# Antibody variants against a Bacteroidales DUF3791 protein

The target was a DUF3791 domain-containing protein from Bacteroidales, or possibly one domain of it: MNKEQQDKAMFVSFCIEQYAKAKNMATEDVVNLFEQYGIAEHFCEFYDVLHTQGGQWLVEEIDKMINERRK

The starting antibody Fv had heavy (H:) and light (L:) chains, each numbered sequentially: VH: QVQLVQSGAEVKKPGASVKVSCKASGYTITDFAINWMRQAPGQGLEWMGWIFAFYRDIKYADKFQGRVTFTLDTSISTAYMELSRLRSDDTAVYYCARGTDSLPALLYWGQGTLVTVSS VL: DVVMTQSPLSLPVTLGQPASISCRSSQSLDSPLEAALFHWYLQKPGQSPQLLIYKVSDRASGVPDRFSGSGSGTDFTLKISRVEAEDVGVYYCMQLAGSSYTFGQGTKLEIK

Co-folded model of the target and the binder:
């Protein structure tokens, strides 16, 4: 796994941790939720824009995405 | 209280280098990207790049690629910007800034460091 | 390369009158990211820039409600409903595109 792939994986892990803490969820449940709604793929695609942003804002964006995708 | 405190003004000759420090307090410096900007006298703001230690990630704006280096000393919570091969048009006030946990924008700015390049 | 173009570059205003500043981006902000990518800064004389409006229209903490932001696509506007003496300074729009920040040229607001 090259540096870019490692950095994206670290970012996705950060998002999982931030979301789990914010929602008081087990990490395993957050992983399943992100898989269900394609959250990890999205955050990898837009890594360049997103990874410099704060965790609280990222959690709010994840909530918005999940709500939009539940339709 | 988040604060970014920069080093004092510098006078340099063309061809020299300058290293500006940005000391962070009130947070762990590795948790947020530190952005560097500059502003020439009477001119607008110009983004130079950022360093984000958590991701071991550095971005330099194309204009400064090859002349600027960003580093961190986490033991003293200080970021550095070094600009080499200085020219007279590098005369500017240099700023460090960072975002926040909840706002997708640069909220905290250092006080600025005047670098004057003159023969 | 993203270019941010502000208009006007110089804005003399009578105290108590409204003011309006335009910013046009060379690249659309209709990103599916909710492109919380467009902000306004105010640099008062002798000070560092300060965040004024983020995400096009959200006021930063402590910013009075006489300031409002609007816009979409490539066209954005900052409005001051009643200019006060403490509003003097240079206003910058800013956008994050990819991993790069770009500032507009600045609009100098002065009391005439």
């Amino acid at each position: 796994m090259n540096k870019e792939q490692q950095d994206k994986a670290m970012f996705v892990s950060f998002c999982i941790e931030q979301y789990a803490k914010a929602k008081n969820m087990a990490t395993e449940d957050v992983v399943n939720l992100f898989e269900q709604y394609g959250i990890a793929e999205h955050f990898c695609e837009f890594y360049d824009v997103l990874h410099t942003q704060g965790g609280q804002w990222l959690v709010e964006e994840i909530d918005k995405m999940i709500n939009e995708r539940r339709k | 209280q988040v604060q970014l405190v920069q080093s004092g003004a510098e006078v340099k000759k063309p061809g020299a280098s300058v290293k500006v420090s940005c000391k962070a307090s009130g947070y762990t410096i590795t948790d947020f990207a530190i952005n560097w900007m500059r502003q020439a006298p009477g001119q607008g703001l110009e983004w130079m790049g950022w360093i984000f230690a958590f991701y071991r990630d550095i971005k330099y704006a194309d204009k400064f690629q090859g002349r600027v280096t960003f580093t961190l000393d986490t033991s003293i919570s200080t970021a550095y910007m070094e600009l080499s091969r200085l020219r007279s048009d590098d005369t500017a006030v240099y700023y460090c800034a960072r975002g926040t946990d909840s706002l997708p924008a640069l909220l905290y700015w250092g006080q600025g460091t005047l670098v004057t390049v003159s023969s | 390369d993203v270019v941010m173009t502000q208009s006007p570059l110089s804005l003399p205003v009578t105290l108590g009158q409204p003011a309006s500043i335009s910013c046009r981006s060379s690249q659309s902000l209709d990103s599916p990211l909710e492109a919380a990518l467009f902000h306004w800064y105010l640099q008062k004389p002798g000070q560092s820039p300060q965040l004024l409006i983020y995400k096009v229209s959200d006021r930063a903490s402590g910013v009075p409600d006489r300031f409002s932001g609007s816009g979409s696509g490539t066209d954005f506007t900052l409005k001051i409903s009643r200019v006060e003496a403490e509003d003097v300074g240079v206003y910058y729009c800013m956008q994050l595109a990819g991993s790069s920040y770009t500032f507009g040229q600045g609009t100098k607001l002065e009391i005439k």

Every structure and effect described here came from computing and comparing models of the complex, and none was measured.

Step 1. Mutating H:Trp50 to Thr and H:Phe52 to Leu together lowered the predicted affinity. Neither this variant nor the starting design could be placed reliably on the target, so contacts could not explain the loss. Both mutations replaced aromatic rings in the second heavy-chain loop with smaller side chains, which may have left less surface for packing. The starting design remained the reference, the best design so far and the basis for the next variant.

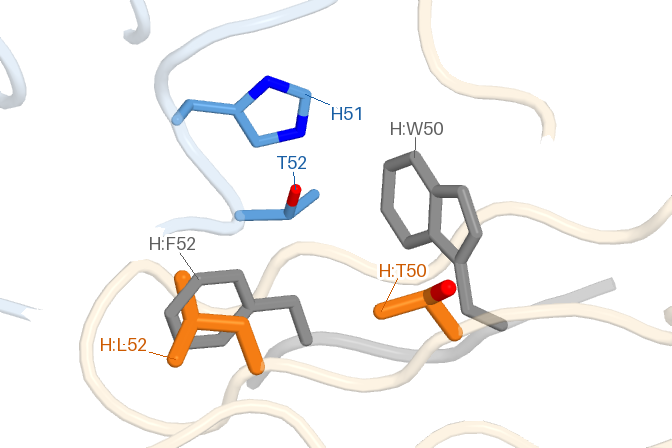
H:Trp50 to Thr and H:Phe52 to Leu, with old side chains in gray, new ones in orange, and the target's His51 and Thr52 in blue. The close-ups each come from a single predicted structure, whose polar contacts are dashed; the description keeps to bonds found in a majority of the models.

Step 2. H:Thr100 to Ser was predicted to stabilize the complex greatly. The antibody now took up a defined position on the target, although the serine itself only grazed the target's Gly54, too little to account for the gain. Serine keeps threonine's hydroxyl but lacks its branching methyl group, so it may have let the third heavy-chain loop adopt a more suitable shape. This variant became the reference.

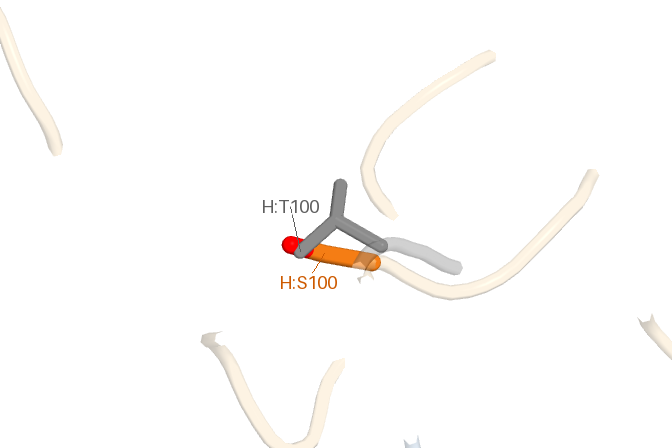
H:Thr100 to Ser, with no target residue near enough to be drawn.

Step 3. With H:Asp101 to Phe and L:Ser99 to His, predicted affinity was far lower. The aspartate had hydrogen-bonded to the backbone of the target's Gly55, paired its own backbone with those of Gln56 and Trp57, and rested against Gln56. The serine had only brushed the target's Asp48. The variant had no dependable placement. Phenylalanine's ring cannot reproduce the aspartate's side-chain hydrogen bond, a plausible cause, though the histidine may also have contributed.

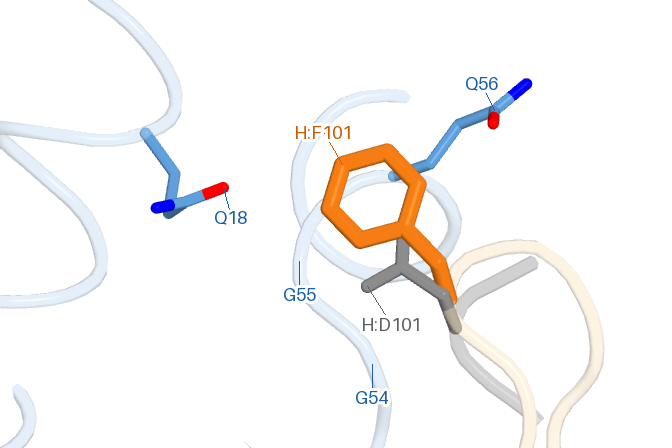
H:Asp101 to Phe beside the target's Gln18, Gly54, Gly55 and Gln56.

Step 4. H:Asp101 to Ser, made alone, was predicted to destabilize the complex severely. Serine kept the backbone pairing with the target's Gln56 and Trp57 and still lay against Gln56, but the hydrogen bond to the Gly55 backbone disappeared. This suggested that the carboxylate mattered in its own right. Aspartate is well suited to accepting hydrogen bonds from the exposed amides at the start of a helix, which was where Gly55 sat.

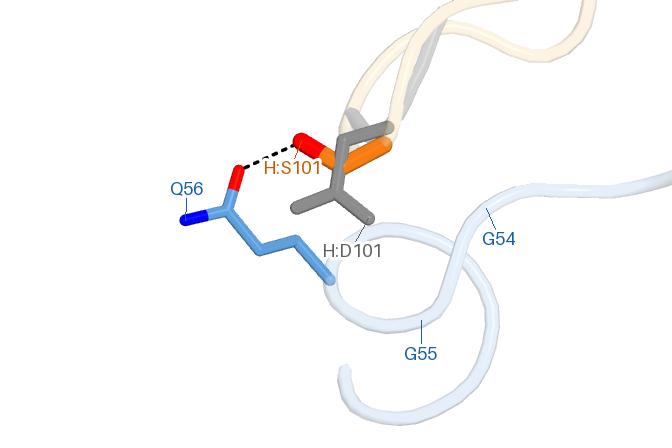
H:Asp101 to Ser with the target's Gly54, Gly55 and Gln56.

Step 5. Predicted affinity fell sharply with H:Phe52 to Thr. In the reference, the ring lay against the target's His51 and Thr52, where a helix gave way to a loop. With threonine, the antibody's position became uncertain. A short polar side chain probably could not cover the surface that the broad, flat ring had covered.

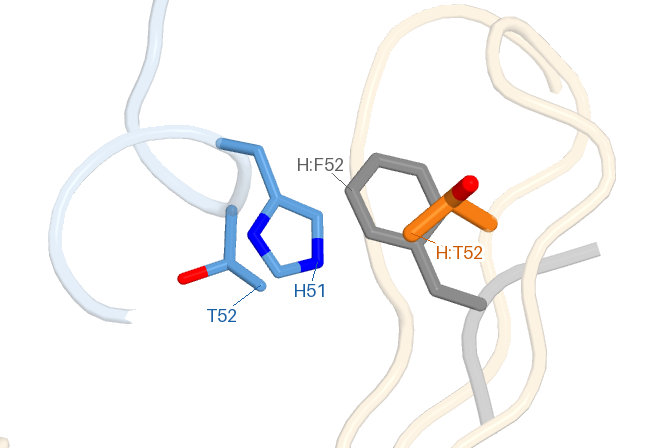
H:Phe52 to Thr next to the target's His51 and Thr52.

Step 6. H:Pro104 to Trp was predicted to be strongly destabilizing. The proline, in the third heavy-chain loop, had nestled against the target's Trp57, whereas the variant gave no trustworthy arrangement of the complex. Tryptophan is much bulkier and lacks proline's restraint on the backbone, so crowding, a looser loop or both could have been responsible.

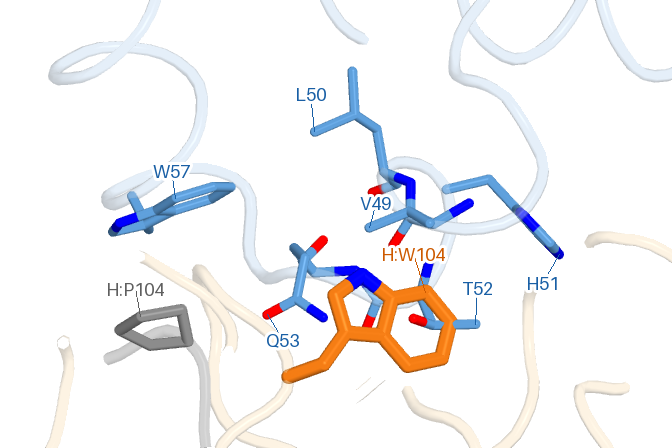
H:Pro104 to Trp, overlaid on the reference pose, with the target's Val49, Leu50, His51, Thr52, Gln53 and Trp57.

Step 7. Changing H:Ala33 to Leu gave a much lower predicted affinity. This alanine in the first heavy-chain loop had just reached the target's Thr52, and with leucine the antibody could no longer be placed with confidence. A light contact need not mean much spare room, and leucine's branched side chain may have projected too far.

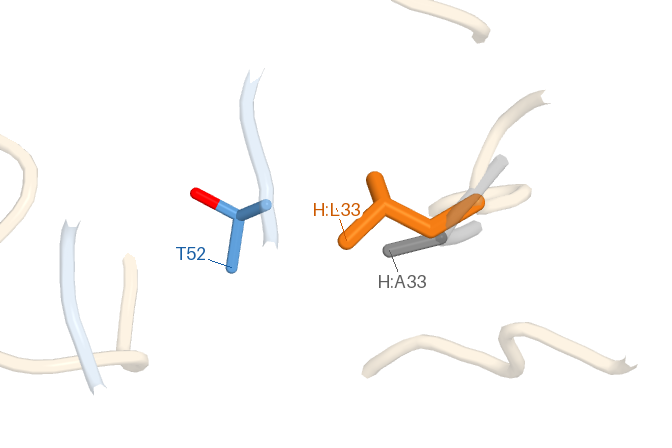
H:Ala33 to Leu near the target's Thr52.

Step 8. H:Ser102 to Leu was predicted to destabilize the complex by a wide margin. Both side chains leaned on the target's Gln56, so the contacts did not explain the difference. One possibility was that a larger, greasy group suited this polar neighbor less well than a small hydroxyl did.

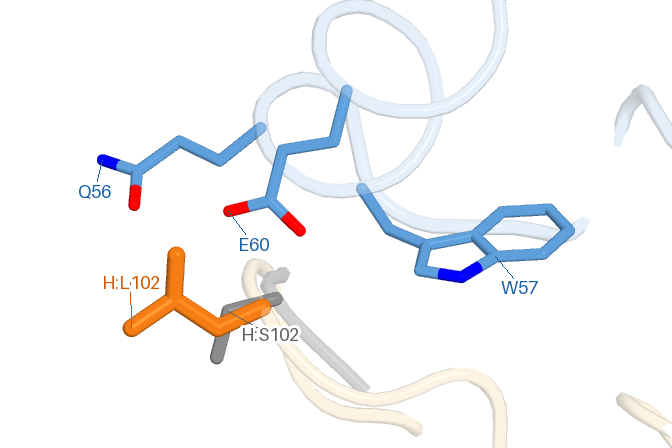
H:Ser102 to Leu with the target's Gln56, Trp57 and Glu60.

Step 9. H:Arg56 to Lys left predicted affinity essentially unchanged. Arginine had made a backbone hydrogen bond to the target's Lys3 while holding its positive charge close to that residue's own. The new lysine made only glancing contact with Lys3, so losing the bond and easing the repulsion may have roughly cancelled. The reference was still the design from step 2.

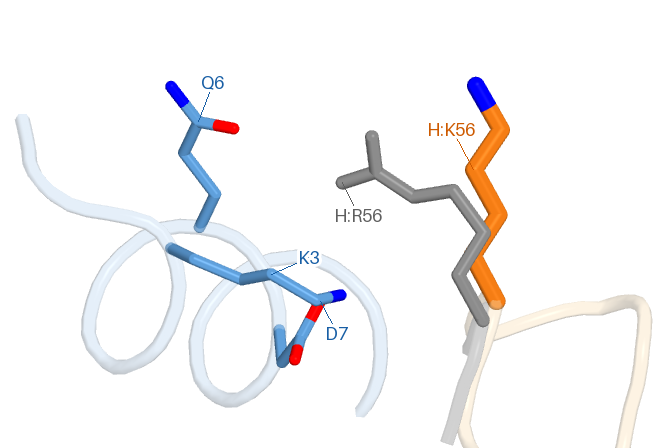
H:Arg56 to Lys beside the target's Lys3, Gln6 and Asp7.

Step 10. Together, H:Asp57 to Glu and L:Leu37 to Phe raised the predicted affinity. Glutamate kept the hydrogen bond that aspartate had made to the target's His51. In the first light-chain loop, leucine had touched only the target's Val49, while phenylalanine also reached Gln53 and Trp57. Elsewhere, H:Arg56 lost both its hydrogen bond and its close like-charge approach to the target's Lys3. The ring's wider coverage was an appealing explanation, but neither mutation was tested alone. Both were carried into the new reference.

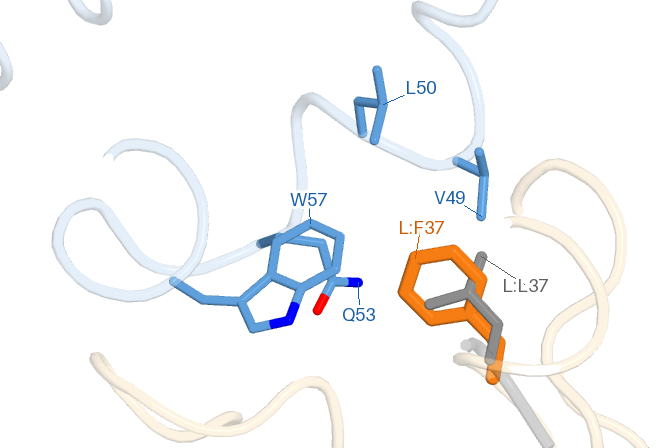
L:Leu37 to Phe among the target's Val49, Leu50, Gln53 and Trp57.

Step 11. H:Ala33 to Pro was predicted to stabilize the complex. In the reference, alanine had no consistent contact with the target, whereas proline settled against Thr52. Unlike the leucine of step 7, proline adds its carbons close to the backbone, so it may have filled a shallow gap while also stiffening the loop. This variant took over as the reference.

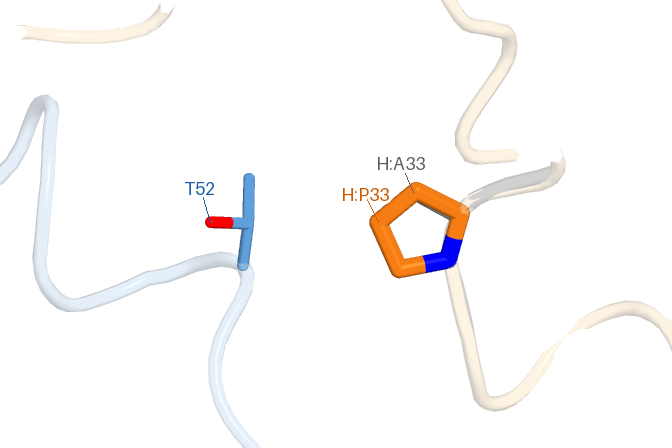
H:Ala33 to Pro near the target's Thr52.

Step 12. Combining H:Tyr55 to Arg with H:Ser102 to Phe made predicted affinity far lower. The tyrosine had packed against the target's Asp7, Met10, Phe11 and His51 and made a backbone hydrogen bond to Lys3, while the serine had rested on Gln56. No reliable binding geometry emerged for the variant. A flexible, charged arginine may have suited the partly hydrophobic patch poorly, and phenylalanine added bulk where leucine had already been costly. Either could have done the damage.

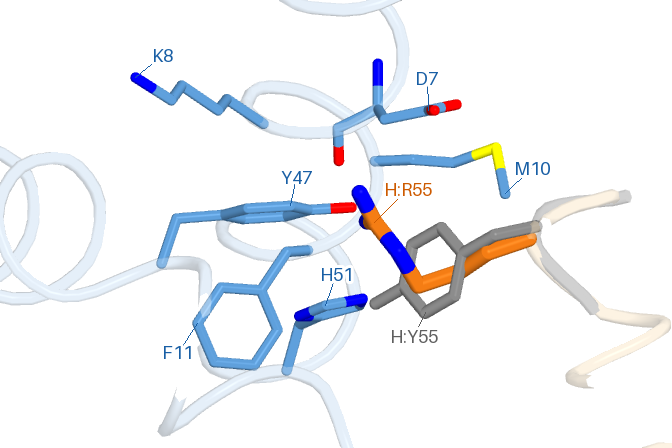
H:Tyr55 to Arg, overlaid on the reference pose, with the target's Asp7, Lys8, Met10, Phe11, Tyr47 and His51.

Step 13. The pair H:Phe54 to Val and H:Ser102 to Val was predicted to destabilize the complex. Phenylalanine had lain against the target's Met10, which the shorter valine scarcely reached. At H:102, valine preserved the contact with the target's Gln56. Aromatic rings pack well with methionine, so thinning that contact may have hurt, although the two effects could not be separated.

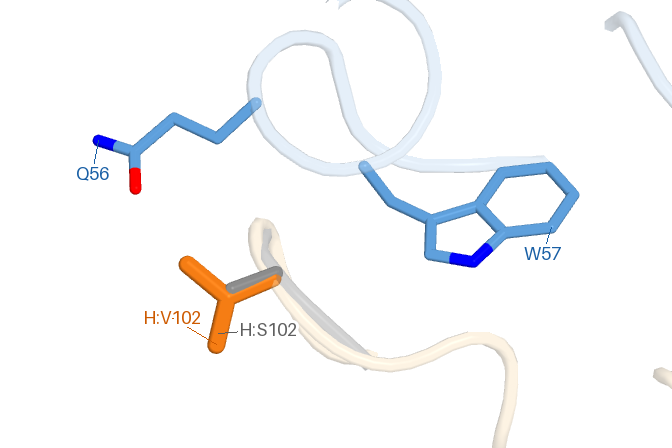
H:Ser102 to Val with the target's Gln56 and Trp57.

Step 14. H:Ala105 to Glu brought a steep drop in predicted affinity. Alanine had lightly touched the target's Gln53, and the glutamate variant had no well-defined position on the target. The longer, charged side chain may have lacked either room or a partner to make up for the water it would shed at the interface.

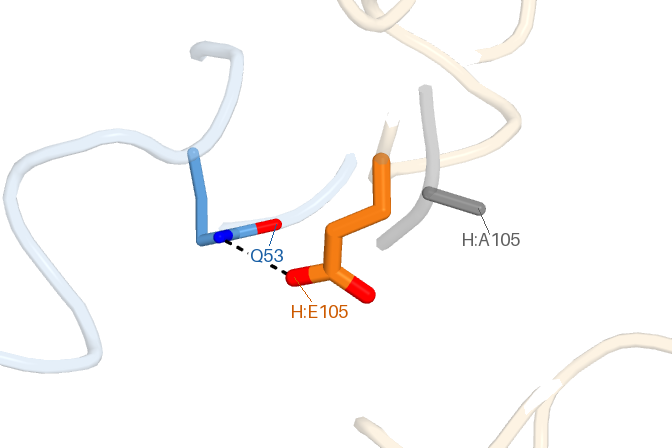
H:Ala105 to Glu beside the target's Gln53.

Step 15. H:Phe52 to His with H:Tyr55 to Phe was predicted to destabilize the complex greatly. Histidine lost the old ring's contact with the target's Thr52 and only skimmed His51. Phenylalanine at H:55 still met the target's Met10, Phe11 and His51, but the Asp7 contact and the backbone hydrogen bond to Lys3 were gone. New packing of H:Phe32 against the target's Gly54 and H:Phe54 against its Phe14 did not compensate. Simply keeping a ring at both positions appeared to be insufficient.

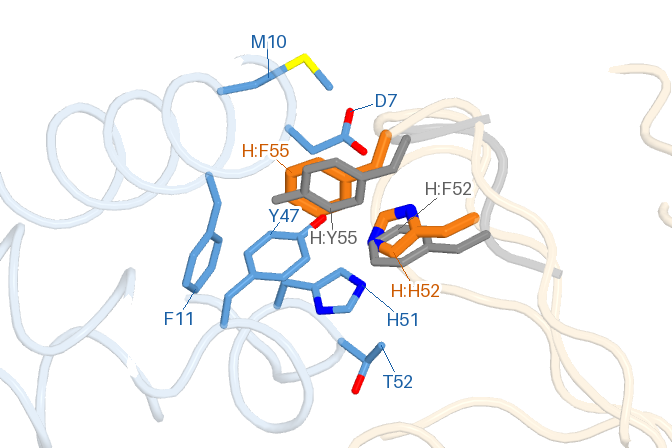
H:Phe52 to His and H:Tyr55 to Phe with the target's Asp7, Met10, Phe11, Tyr47, His51 and Thr52.

Step 16. With H:Tyr55 to Ile alone, predicted affinity was much lower. Isoleucine touched the target's Met10, Phe11, Phe14 and His51, but gave up Asp7 and the bond to Lys3. The effects spread: H:Asp31 gained a salt bridge to the target's Lys21, H:Phe32 met its Gly54, and H:Trp50 met its His51. Meanwhile, H:Pro33 and H:Phe52 came away from the target's Thr52, and H:Phe54 from its Met10. Tyrosine therefore seemed to help hold the antibody in register, and the new contacts did not repay the lost ones.

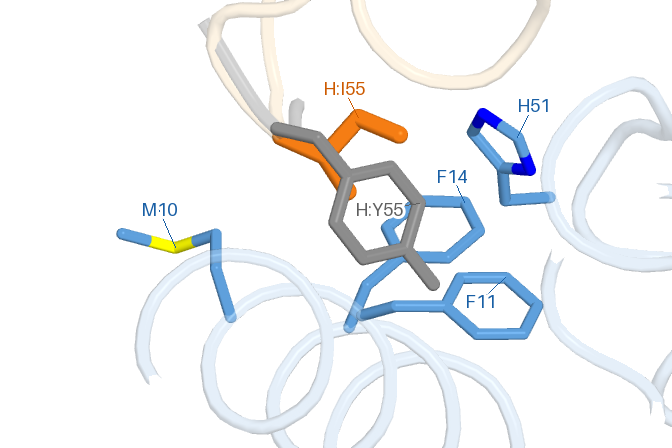
H:Tyr55 to Ile, with the reference antibody overlaid on the variant's pose, beside the target's Met10, Phe11, Phe14 and His51.

Step 17. Making H:Phe52 to Tyr alongside L:Phe37 to Leu lowered the predicted affinity. Tyrosine retained the packing against the target's His51 and Thr52. Leucine kept the target's Val49 but no longer reached Gln53 or Trp57, and H:Tyr55 lost touch with the target's Phe11. This agreed with step 10 in suggesting a benefit from a ring at L:37, though the added hydroxyl at H:52 may also have had a cost. Neither mutation was kept.

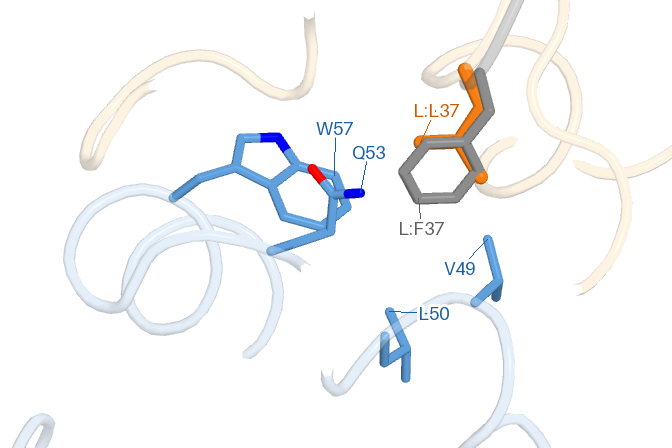
L:Phe37 to Leu among the target's Val49, Leu50, Gln53 and Trp57.

The best design overall was the reference from step 11, with a far higher predicted affinity than the start. It carried H:Ala33 to Pro, H:Asp57 to Glu, H:Thr100 to Ser and L:Leu37 to Phe: VH: QVQLVQSGAEVKKPGASVKVSCKASGYTITDFPINWMRQAPGQGLEWMGWIFAFYREIKYADKFQGRVTFTLDTSISTAYMELSRLRSDDTAVYYCARGSDSLPALLYWGQGTLVTVSS VL: DVVMTQSPLSLPVTLGQPASISCRSSQSLDSPLEAAFFHWYLQKPGQSPQLLIYKVSDRASGVPDRFSGSGSGTDFTLKISRVEAEDVGVYYCMQLAGSSYTFGQGTKLEIK

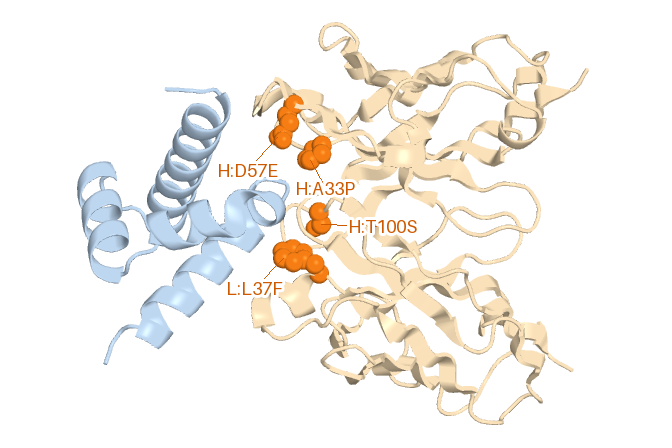
The whole final complex, with the target in pale blue, the antibody in pale orange, and side chains that differ from the start as orange spheres.

Against this target, the predictions favored an aromatic second heavy-chain loop. H:Tyr55 covered the target's Asp7, Met10, Phe11 and His51, H:Phe54 lay on Met10, and H:Phe52 spanned His51 and Thr52, with H:Trp50 also on Thr52. An acidic side chain at H:57 hydrogen-bonded to the target's His51, and a compact proline at H:33 added packing on Thr52.

In the third heavy-chain loop, they favored aspartate at H:101 to engage the target's backbone from Gly55 to Trp57, flanked by small residues: serines at H:100 and H:102, proline at H:104 and alanine at H:105. On the light chain, phenylalanine at L:37 appeared preferable for spanning the target's Val49, Gln53 and Trp57, though it was only ever changed alongside another residue. The predictions argued against shrinking the aromatic side chains, replacing H:Tyr55 or H:Asp101, putting long or bulky groups at H:33, H:102 or H:104, and placing glutamate at H:105.